Design review: a nanobody against an OmpR/PhoB-type domain protein

Target, an OmpR/PhoB-type domain-containing protein from Chloroflexota (possibly a single domain of it): MNINELDLLQSLMQQLGAVIAYSRLKQKAWGDTVVTDAAVHMAIRRLHKKLNCSNRKVRLIRDHRGIGYSLSIP

Starting nanobody (VHH): QVQLVESVGGLVQPGDSLRLSCAASGPVPRILLTAWFRQVPGKEREFVSHILSDGNTYYADSVEGRFTISRDSAKRTVYLQMNTLAPEDTAAYYCAAIVLIRDPDGRPNLVYSWGQGTLVTVSS

Modelled complex:
């Protein structure tokens, strides 16, 4: 797991169930480096592939399209 | 696989305190987060509190100031101290955990587990 993926995971864990905006996730994981929403989506996809959830139909990390991501325990 | 065992709940009076525990057993290499949820029959499960592996805590507004989550790492146990209980706190309380494990290939996995729940009743 690389540093960007770890920072994203830590950000999502700070408040279970809360939707964390894409802009806030960009700031936490990439700091002042300008990145696109696509960079966030790609990093979350890589994080999902590295995390082997026991129920594959119910993901721990949920995309709230146009808004951000949340982490929940299903 | 991680197993979570909650303490026995109870029947208490308004204003009373009660402490719940959630003990983790099995091969548990790293617990990242332990949380408490509660559920009133017929309603959706409600977040109560969580504690991260670094010690940071977070509380739902409805319990902040009254409930305290803490951890005893030596016992692999997380506690929920519930003070100033009211009838609105009556629910089945569940603990849950997110655990980082490594599979045989050495790859990290994020798994979760739930306790079976324990009933807390605050009489009116």
């Amino acid at each position: 797991m690389n540093i960007n993926e770890l920072d994203l995971l830590q950000s999502l864990m700070q408040q279970l169930g809360a939707v964390i905006a894409y802009s806030r996730l960009k700031q936490k994981a990439w700091g002042d480096t300008v990145v696109t929403d696509a960079a966030v989506h790609m990093a979350i996809r890589r994080l999902h592939k590295k995390l082997n959830c026991s129920n594959r139909k119910v993901r721990l990390i949920r995309d709230h399209r146009g808004i951000g991501y949340s982490l929940s325990i299903p | 696989q991680v197993q979570l065992v909650e303490s026995v709940g109870g029947l208490v009076q308004p204003g009373d305190s009660l402490r719940l525990s959630c003990a983790a057993s099995g091969p548990v290499p790293r617990i990242l987060l332990t949380a408490w949820f509660r559920q009133v029959p017929g309603k959706e499960r409600e977040f109560v509190s969580h504690i991260l592996s670094d010690g940071n805590t977070y509380y739902a507004d409805s319990v902040e100031g009254r409930f305290t989550i803490s951890r005893d790492s030596a016992k692999r146990t997380v506690y929920l101290q519930m003070n100033t209980l009211a009838p609105e706190d009556t629910a089945a309380y569940y603990c849950a955990a997110i655990v980082l494990i490594r599979d045989p290939d050495g790859r990290p996995n994020l798994v979760y587990s739930w306790g079976q729940g324990t009933l807390v009743t605050v009489s009116s």

The site combined a helical stretch around target M13 and Q14, the adjoining loop residues Q15 and L16, and a hydrophobic patch formed by L51, L60, L71, I73 and P74. At the start, the nanobody's CDR1 and CDR2 met the helix and loop, while CDR3 and framework W114 covered the patch. Residues are numbered sequentially along each chain, without an antibody numbering scheme.

All structures and binding effects here were computed, and none was measured. Each round mutated the baseline, meaning the best design up to that point, and all mutations were in the nanobody.

Round 1. Y58R+Y112F changed two tyrosines: Y58 in CDR2 had hydrogen-bonded to and rested against target Q15, and Y112 in CDR3 had packed on target L60, I73 and P74. In this variant, the predicted interaction with the target was weakened, and the starting design remained the baseline. The complex could not be modelled reliably, so it was unclear whether the new charge at 58 or the missing hydroxyl at 112 mattered more.

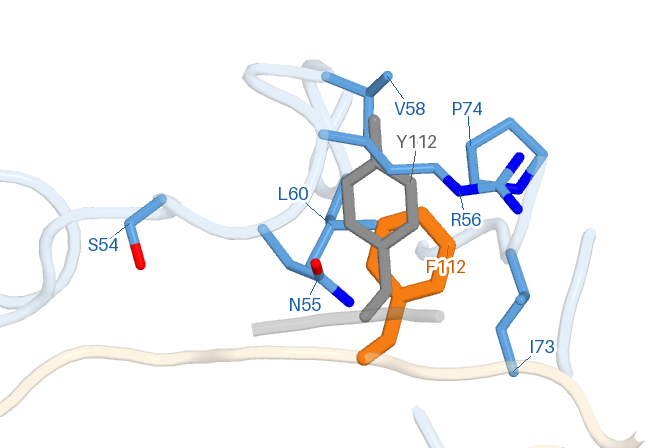
Y112F beside target L60, I73 and P74, with the old side chain in gray, the new one in orange and target residues in blue. Each close-up shows one of several predicted models, with close polar atoms joined by dashes; a bond that most other predictions lack is treated as absent in the text.

Round 2. P108E+L110I altered CDR3, where P108 had only grazed target K50 and L51, and L110 had packed on target L51 and L60. Judged against the baseline, the pair conferred improved predicted binding, and both mutations were carried forward. E108 hydrogen-bonded to the backbone of target M1. I110 packed on target M1 and L51 and formed backbone-to-backbone hydrogen bonds with target K50 and N52. Removing the proline may have freed the loop, while β-branched isoleucine may have favored the extended shape that such pairing needs.

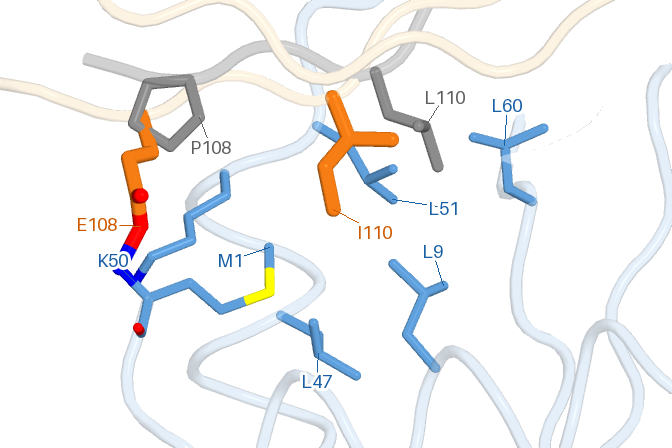
P108E+L110I with target M1, K50, L51 and L60.

Round 3. I110V trimmed a methyl group from the residue that touched target M1 and L51 and paired with the backbone of target K50 and N52. Predicted binding was reduced, and I110 stayed. Valine kept the target K50 bond and L51 packing but lost M1 and N52. Since both side chains are β-branched, isoleucine's extra reach probably helped seat the loop.

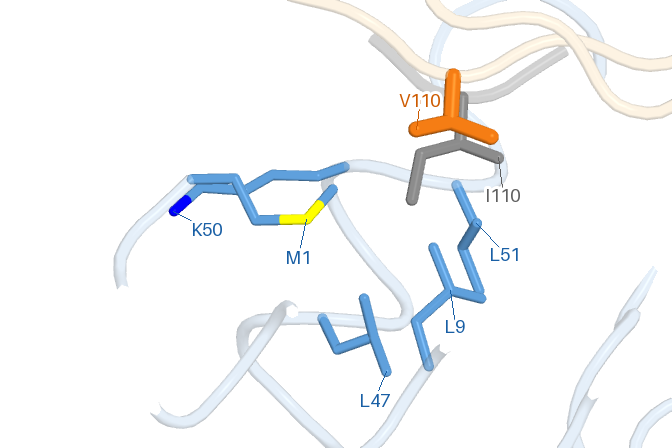
I110V with target M1, K50 and L51.

Round 4. Y58K replaced the CDR2 ring that lay against and hydrogen-bonded to target Q15 with a flexible, charged chain. Predicted binding went up, and K58 joined the baseline. The lysine only brushed target Q14 and Q15. Binder I98 gained packing on target M13, while binder H50 lost its hydrogen bonds to the target M13 and Q14 backbone and its contact with Q15. These contacts did not readily explain the gain.

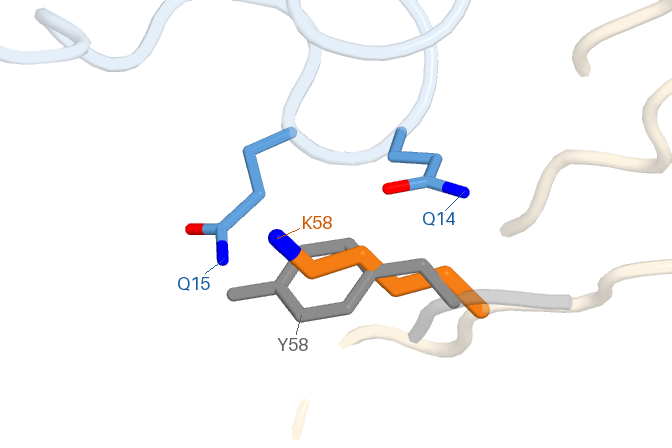
Y58K beside target Q14 and Q15.

Round 5. E108A removed the CDR3 carboxylate from a residue that had packed on target M1 and hydrogen-bonded to its backbone. In the E108A variant, the predicted interaction was greatly weakened, and E108 was retained. No dependable binding mode emerged. Alanine would also have relieved the original proline's constraint, so glutamate probably contributed something of its own, such as polar anchoring at the target's N-terminus.

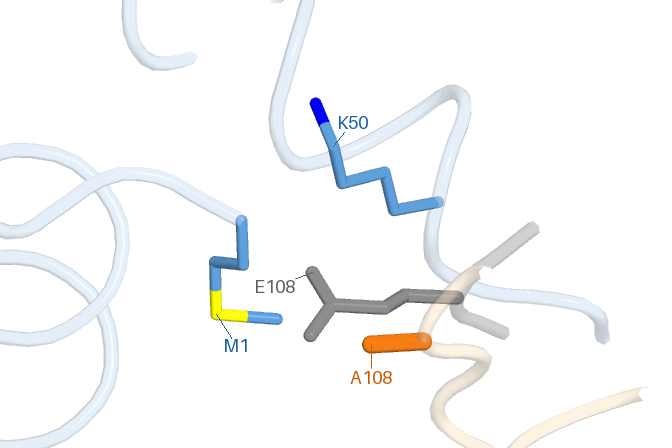
E108A near target M1 and K50.

Round 6. I98L+I110N changed two CDR3 isoleucines. I98 had packed on target M13 and I73, and I110 had contacted target M1, K50 and L51 while pairing with the K50 and N52 backbone. Against the baseline, the combination conferred sharply diminished predicted binding and was dropped. Its placement on the target was uncertain. A polar amide may have suited target L51 poorly, although the shifted branch point at 98 could also have contributed.

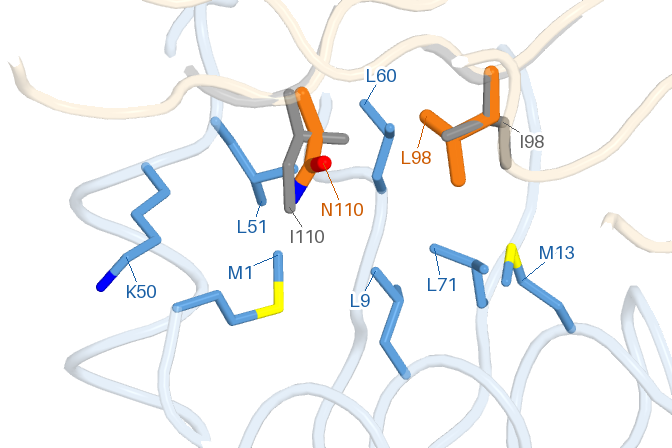
I98L+I110N laid onto the earlier design's pose, with target M1, M13, K50 and L51.

Round 7. L33W+D54N+V111T touched all three CDRs. L33 had packed on target M13, while D54 and V111 had made only marginal contact with target Q10 and N52, respectively. Predicted binding was greatly improved, and all three entered the baseline. W33 hydrogen-bonded to the backbone of target M13 and packed on M13, L16 and I73. Binder N54 and L52 now packed on target Q10, T111 remained peripheral, and binder A96 lost its packing on target I73. The indole, a broad hydrophobic ring with an NH donor, was a plausible contributor, but no mutation was isolated.

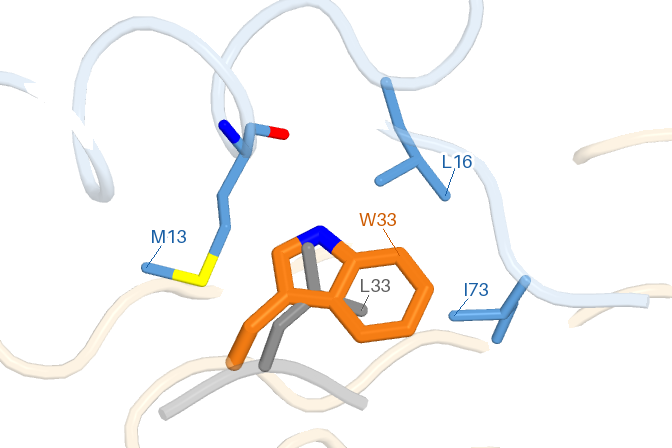
L33W with target M13, L16 and I73.

Round 8. W33F+N109S+T111V replaced the CDR1 indole that bonded to target M13 and covered M13, L16 and I73, along with two CDR3 residues that skimmed target K50 and N52. Predicted binding went down steeply, and the baseline stood. F33 kept the packing but had no donor for the backbone bond. S109 stayed marginal, V111 packed on target N52, and binder S53 gained a hydrogen bond to target Q10. The result suggested that aromatic bulk alone was insufficient at 33, though the other mutations could have shared the cost.

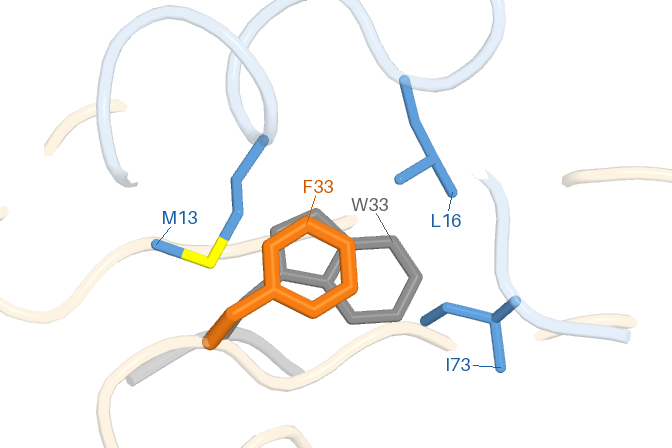
W33F with target M13, L16 and I73.

Round 9. E108D+I110V+Y112W shortened the CDR3 residues engaging target M1, K50, L51 and N52, and enlarged the ring on target L60, I73 and P74. In this variant, the modelled interaction was much weakened, and nothing was kept. D108 and W112 preserved their predecessors' contacts, but V110 again lost the target N52 bond. Binder W33 and W114 lost their bonds to the backbone of target M13 and P74, and binder L32 moved from target M13 to L6. The bond from binder S53 to target Q10 reappeared. Valine had already been unfavorable alone, and the wider losses suggested that the whole nanobody had shifted.

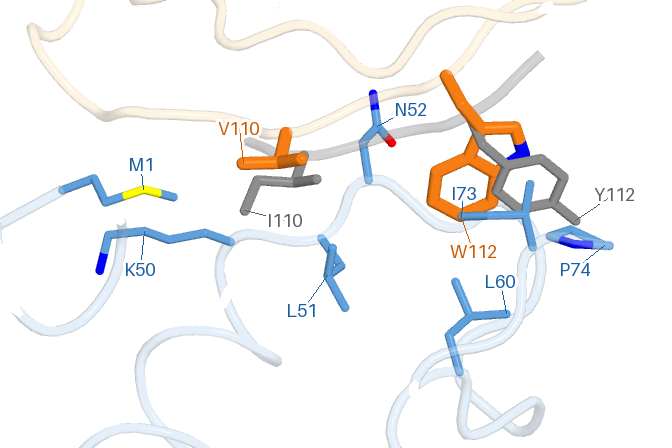
I110V+Y112W with target K50, L51, N52, L60, I73 and P74.

Round 10. L32I moved the branch point of a CDR1 side chain that packed on target M13. Relative to the baseline, it conferred markedly diminished predicted binding, so L32 stayed. I32 reached target L9 as well as M13, binder S53 and N54 hydrogen-bonded to target Q10, and binder I110 packed on target M1. However, neighboring W33 lost its bond to the target M13 backbone. Branching close to the main chain may have displaced the tryptophan, at a cost the added contacts did not repay.

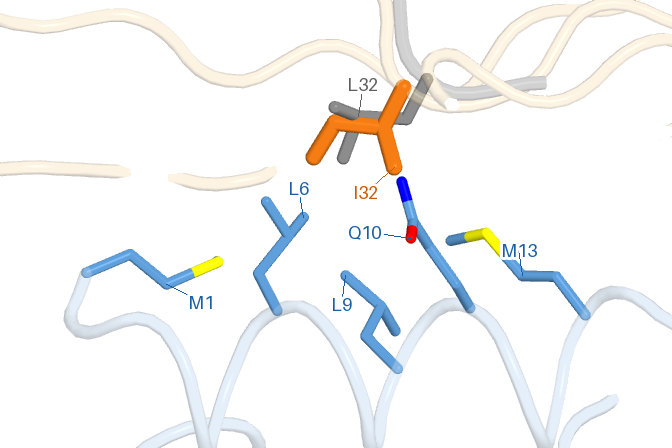
L32I with target L9, Q10 and M13.

Round 11. L52S put a small polar residue in CDR2, where leucine had packed on target Q10 and Q14. Predicted binding was heavily reduced, and L52 was retained. The modelling did not settle on a trustworthy complex. Glutamines have aliphatic stems beneath their amides, and leucine probably covered these in a way that serine could not.

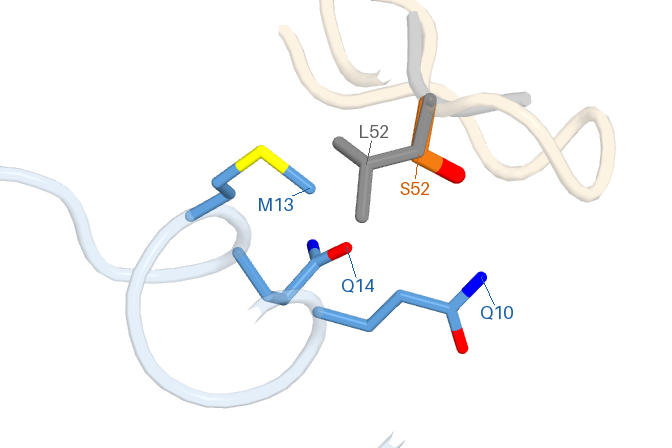
L52S laid onto the earlier design's pose, with target Q10, M13 and Q14.

Round 12. A96L enlarged a CDR3 residue that was just within reach of target I73. Predicted binding went down, and A96 stayed. L96 packed on target I73, but binder W33 and W114 both lost contact with it, even as binder S53 and N54 gained hydrogen bonds to target Q10. The leucine apparently crowded out the tryptophans.

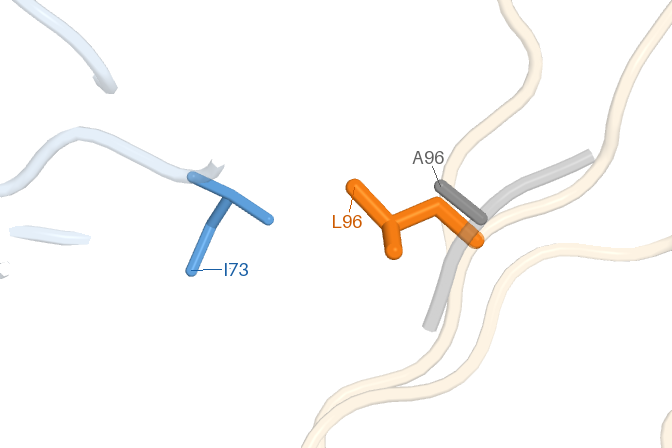
A96L beside target I73.

Round 13. L32V+W33I+E108Y changed both CDR1 residues on target M13, including the ring that also reached L16 and I73, and the glutamate at target M1 and K50. In this variant, the predicted interaction was severely weakened, and the baseline was unchanged. No credible arrangement of the complex was obtained. Losing both the indole and the carboxylate could have loosened separate anchors, but their effects could not be told apart.

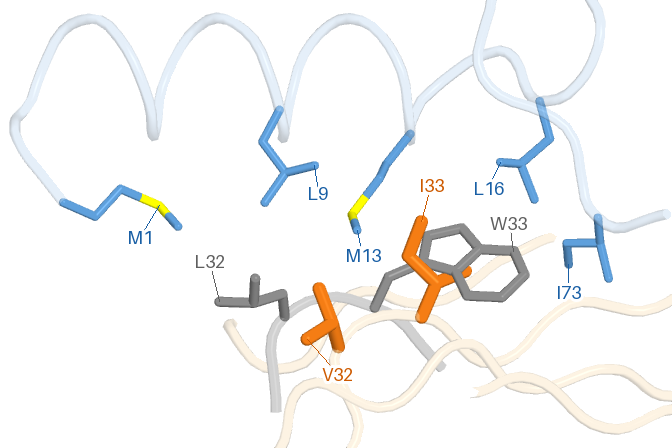
L32V+W33I with target L9, M13, L16 and I73.

Round 14. R30A+L100F+T111I altered one CDR1 and two CDR3 residues at the rim, which had lightly touched target L6, M1 and N52, respectively. Judged against the baseline, the set conferred far poorer predicted binding and was discarded. A30 and I111 made no lasting target contact. Binder F100 and I110 packed on target M1, and binder S53 bonded to target Q10. Meanwhile, binder L32 left target M13, and binder W33 and W114 lost their bonds to the target backbone. Changes at the rim seemed to have disturbed the center.

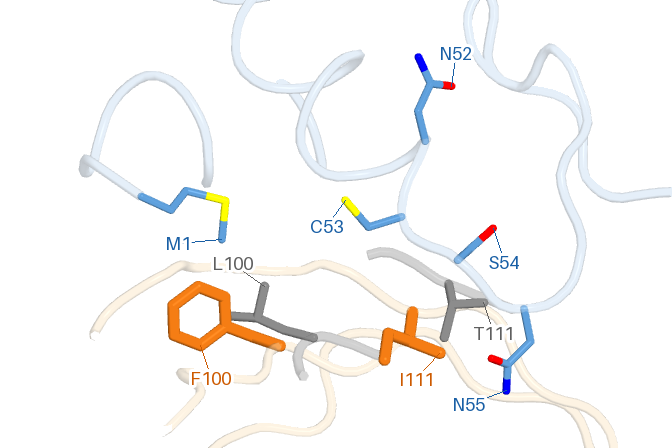
L100F+T111I with target M1 and N52.

Round 15. R30I+H50I placed isoleucines where R30 had grazed target L6 and where H50, in CDR2, had packed on target Q14. Predicted binding was much reduced, and neither was adopted. The nanobody's position could not be established with confidence. Histidine may have suited the polar surroundings of target Q14 better, but R30 had changed too.

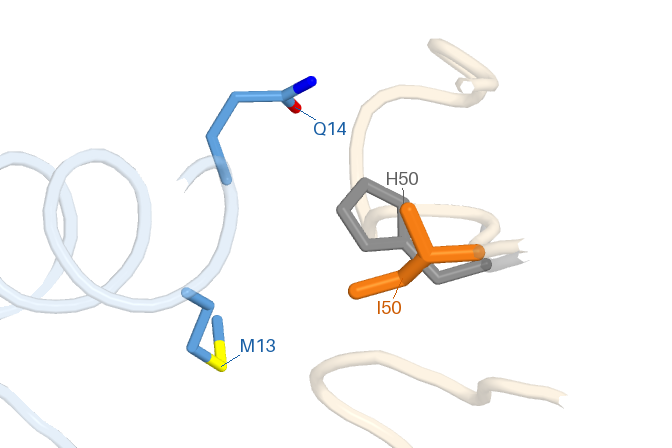
H50I laid onto the earlier design's pose, with target M13 and Q14.

Round 16. S53G removed a CDR2 side chain that had only fleetingly met target Q10. Predicted binding stayed about the same, and the baseline kept its serine. G53 made no persistent target contact, suggesting that the hydroxyl had contributed little.

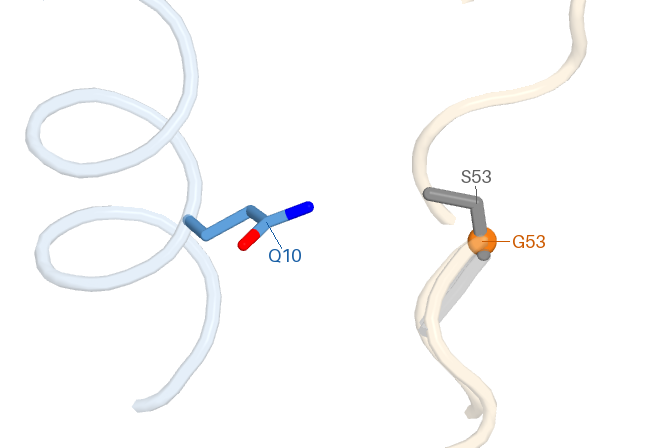
S53G near target Q10.

Round 17. I98W+I110E+T111L changed the CDR3 isoleucine on target M13 and I73, the isoleucine engaging target K50, L51 and N52, and the threonine at the edge of N52. In this variant, the predicted interaction was greatly weakened, and the baseline held. No reliable complex was found. Crowding at 98 and a charge against target L51 were both plausible causes.

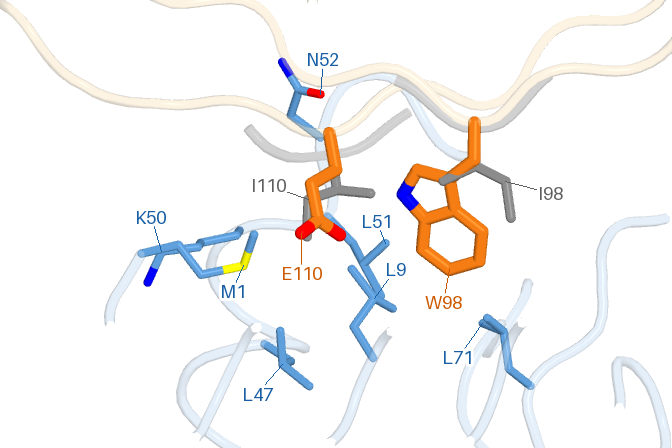
I98W+I110E laid onto the earlier design's pose, with target K50, L51, N52 and L71.

The best design was the one from round 7, carrying L33W+D54N+Y58K+P108E+L110I+V111T. Its predicted binding was far better than that of the starting nanobody, and its modelled interface was moderately confident.

Final nanobody: QVQLVESVGGLVQPGDSLRLSCAASGPVPRILWTAWFRQVPGKEREFVSHILSNGNTKYADSVEGRFTISRDSAKRTVYLQMNTLAPEDTAAYYCAAIVLIRDPDGRENITYSWGQGTLVTVSS

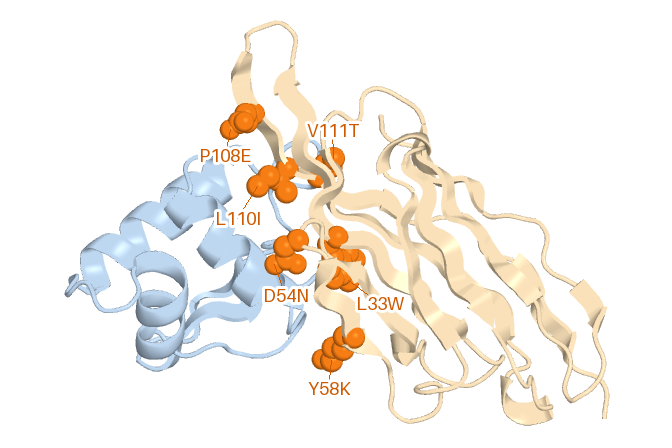
The whole final complex, with the target in pale blue, the nanobody in pale orange and side chains that differ from the start as orange spheres.

The predictions favored a binder that combined hydrophobic cover of target M13 and I73 with hydrogen bonds to the target's backbone. Near the helix, that meant tryptophan at binder position 33 to span target M13, L16 and I73 and bond to M13, with leucine beside it at 32. Leucine at 52 covered target Q10 and Q14. Lysine was preferred to tyrosine at 58, and it hydrogen-bonded to target Q15 in the final model.

In CDR3, the predictions favored glutamate at 108 for target M1, isoleucine at 110 for the target K50–N52 segment, and alanine over leucine at 96, leaving room for W33 and W114 on target I73. Binder H50, N54, I98, Y112 and W114 completed the interface, although none was varied alone.

The predictions disfavored smaller side chains at 52, 108 and 110, β-branching at 32, and extra bulk at 96. New hydrogen bonds to target Q10 were a poor guide, since they appeared repeatedly in designs with weaker predicted binding. The bond from binder W33 to the target M13 backbone was a better one: every variant seen to lose it was predicted to bind far worse.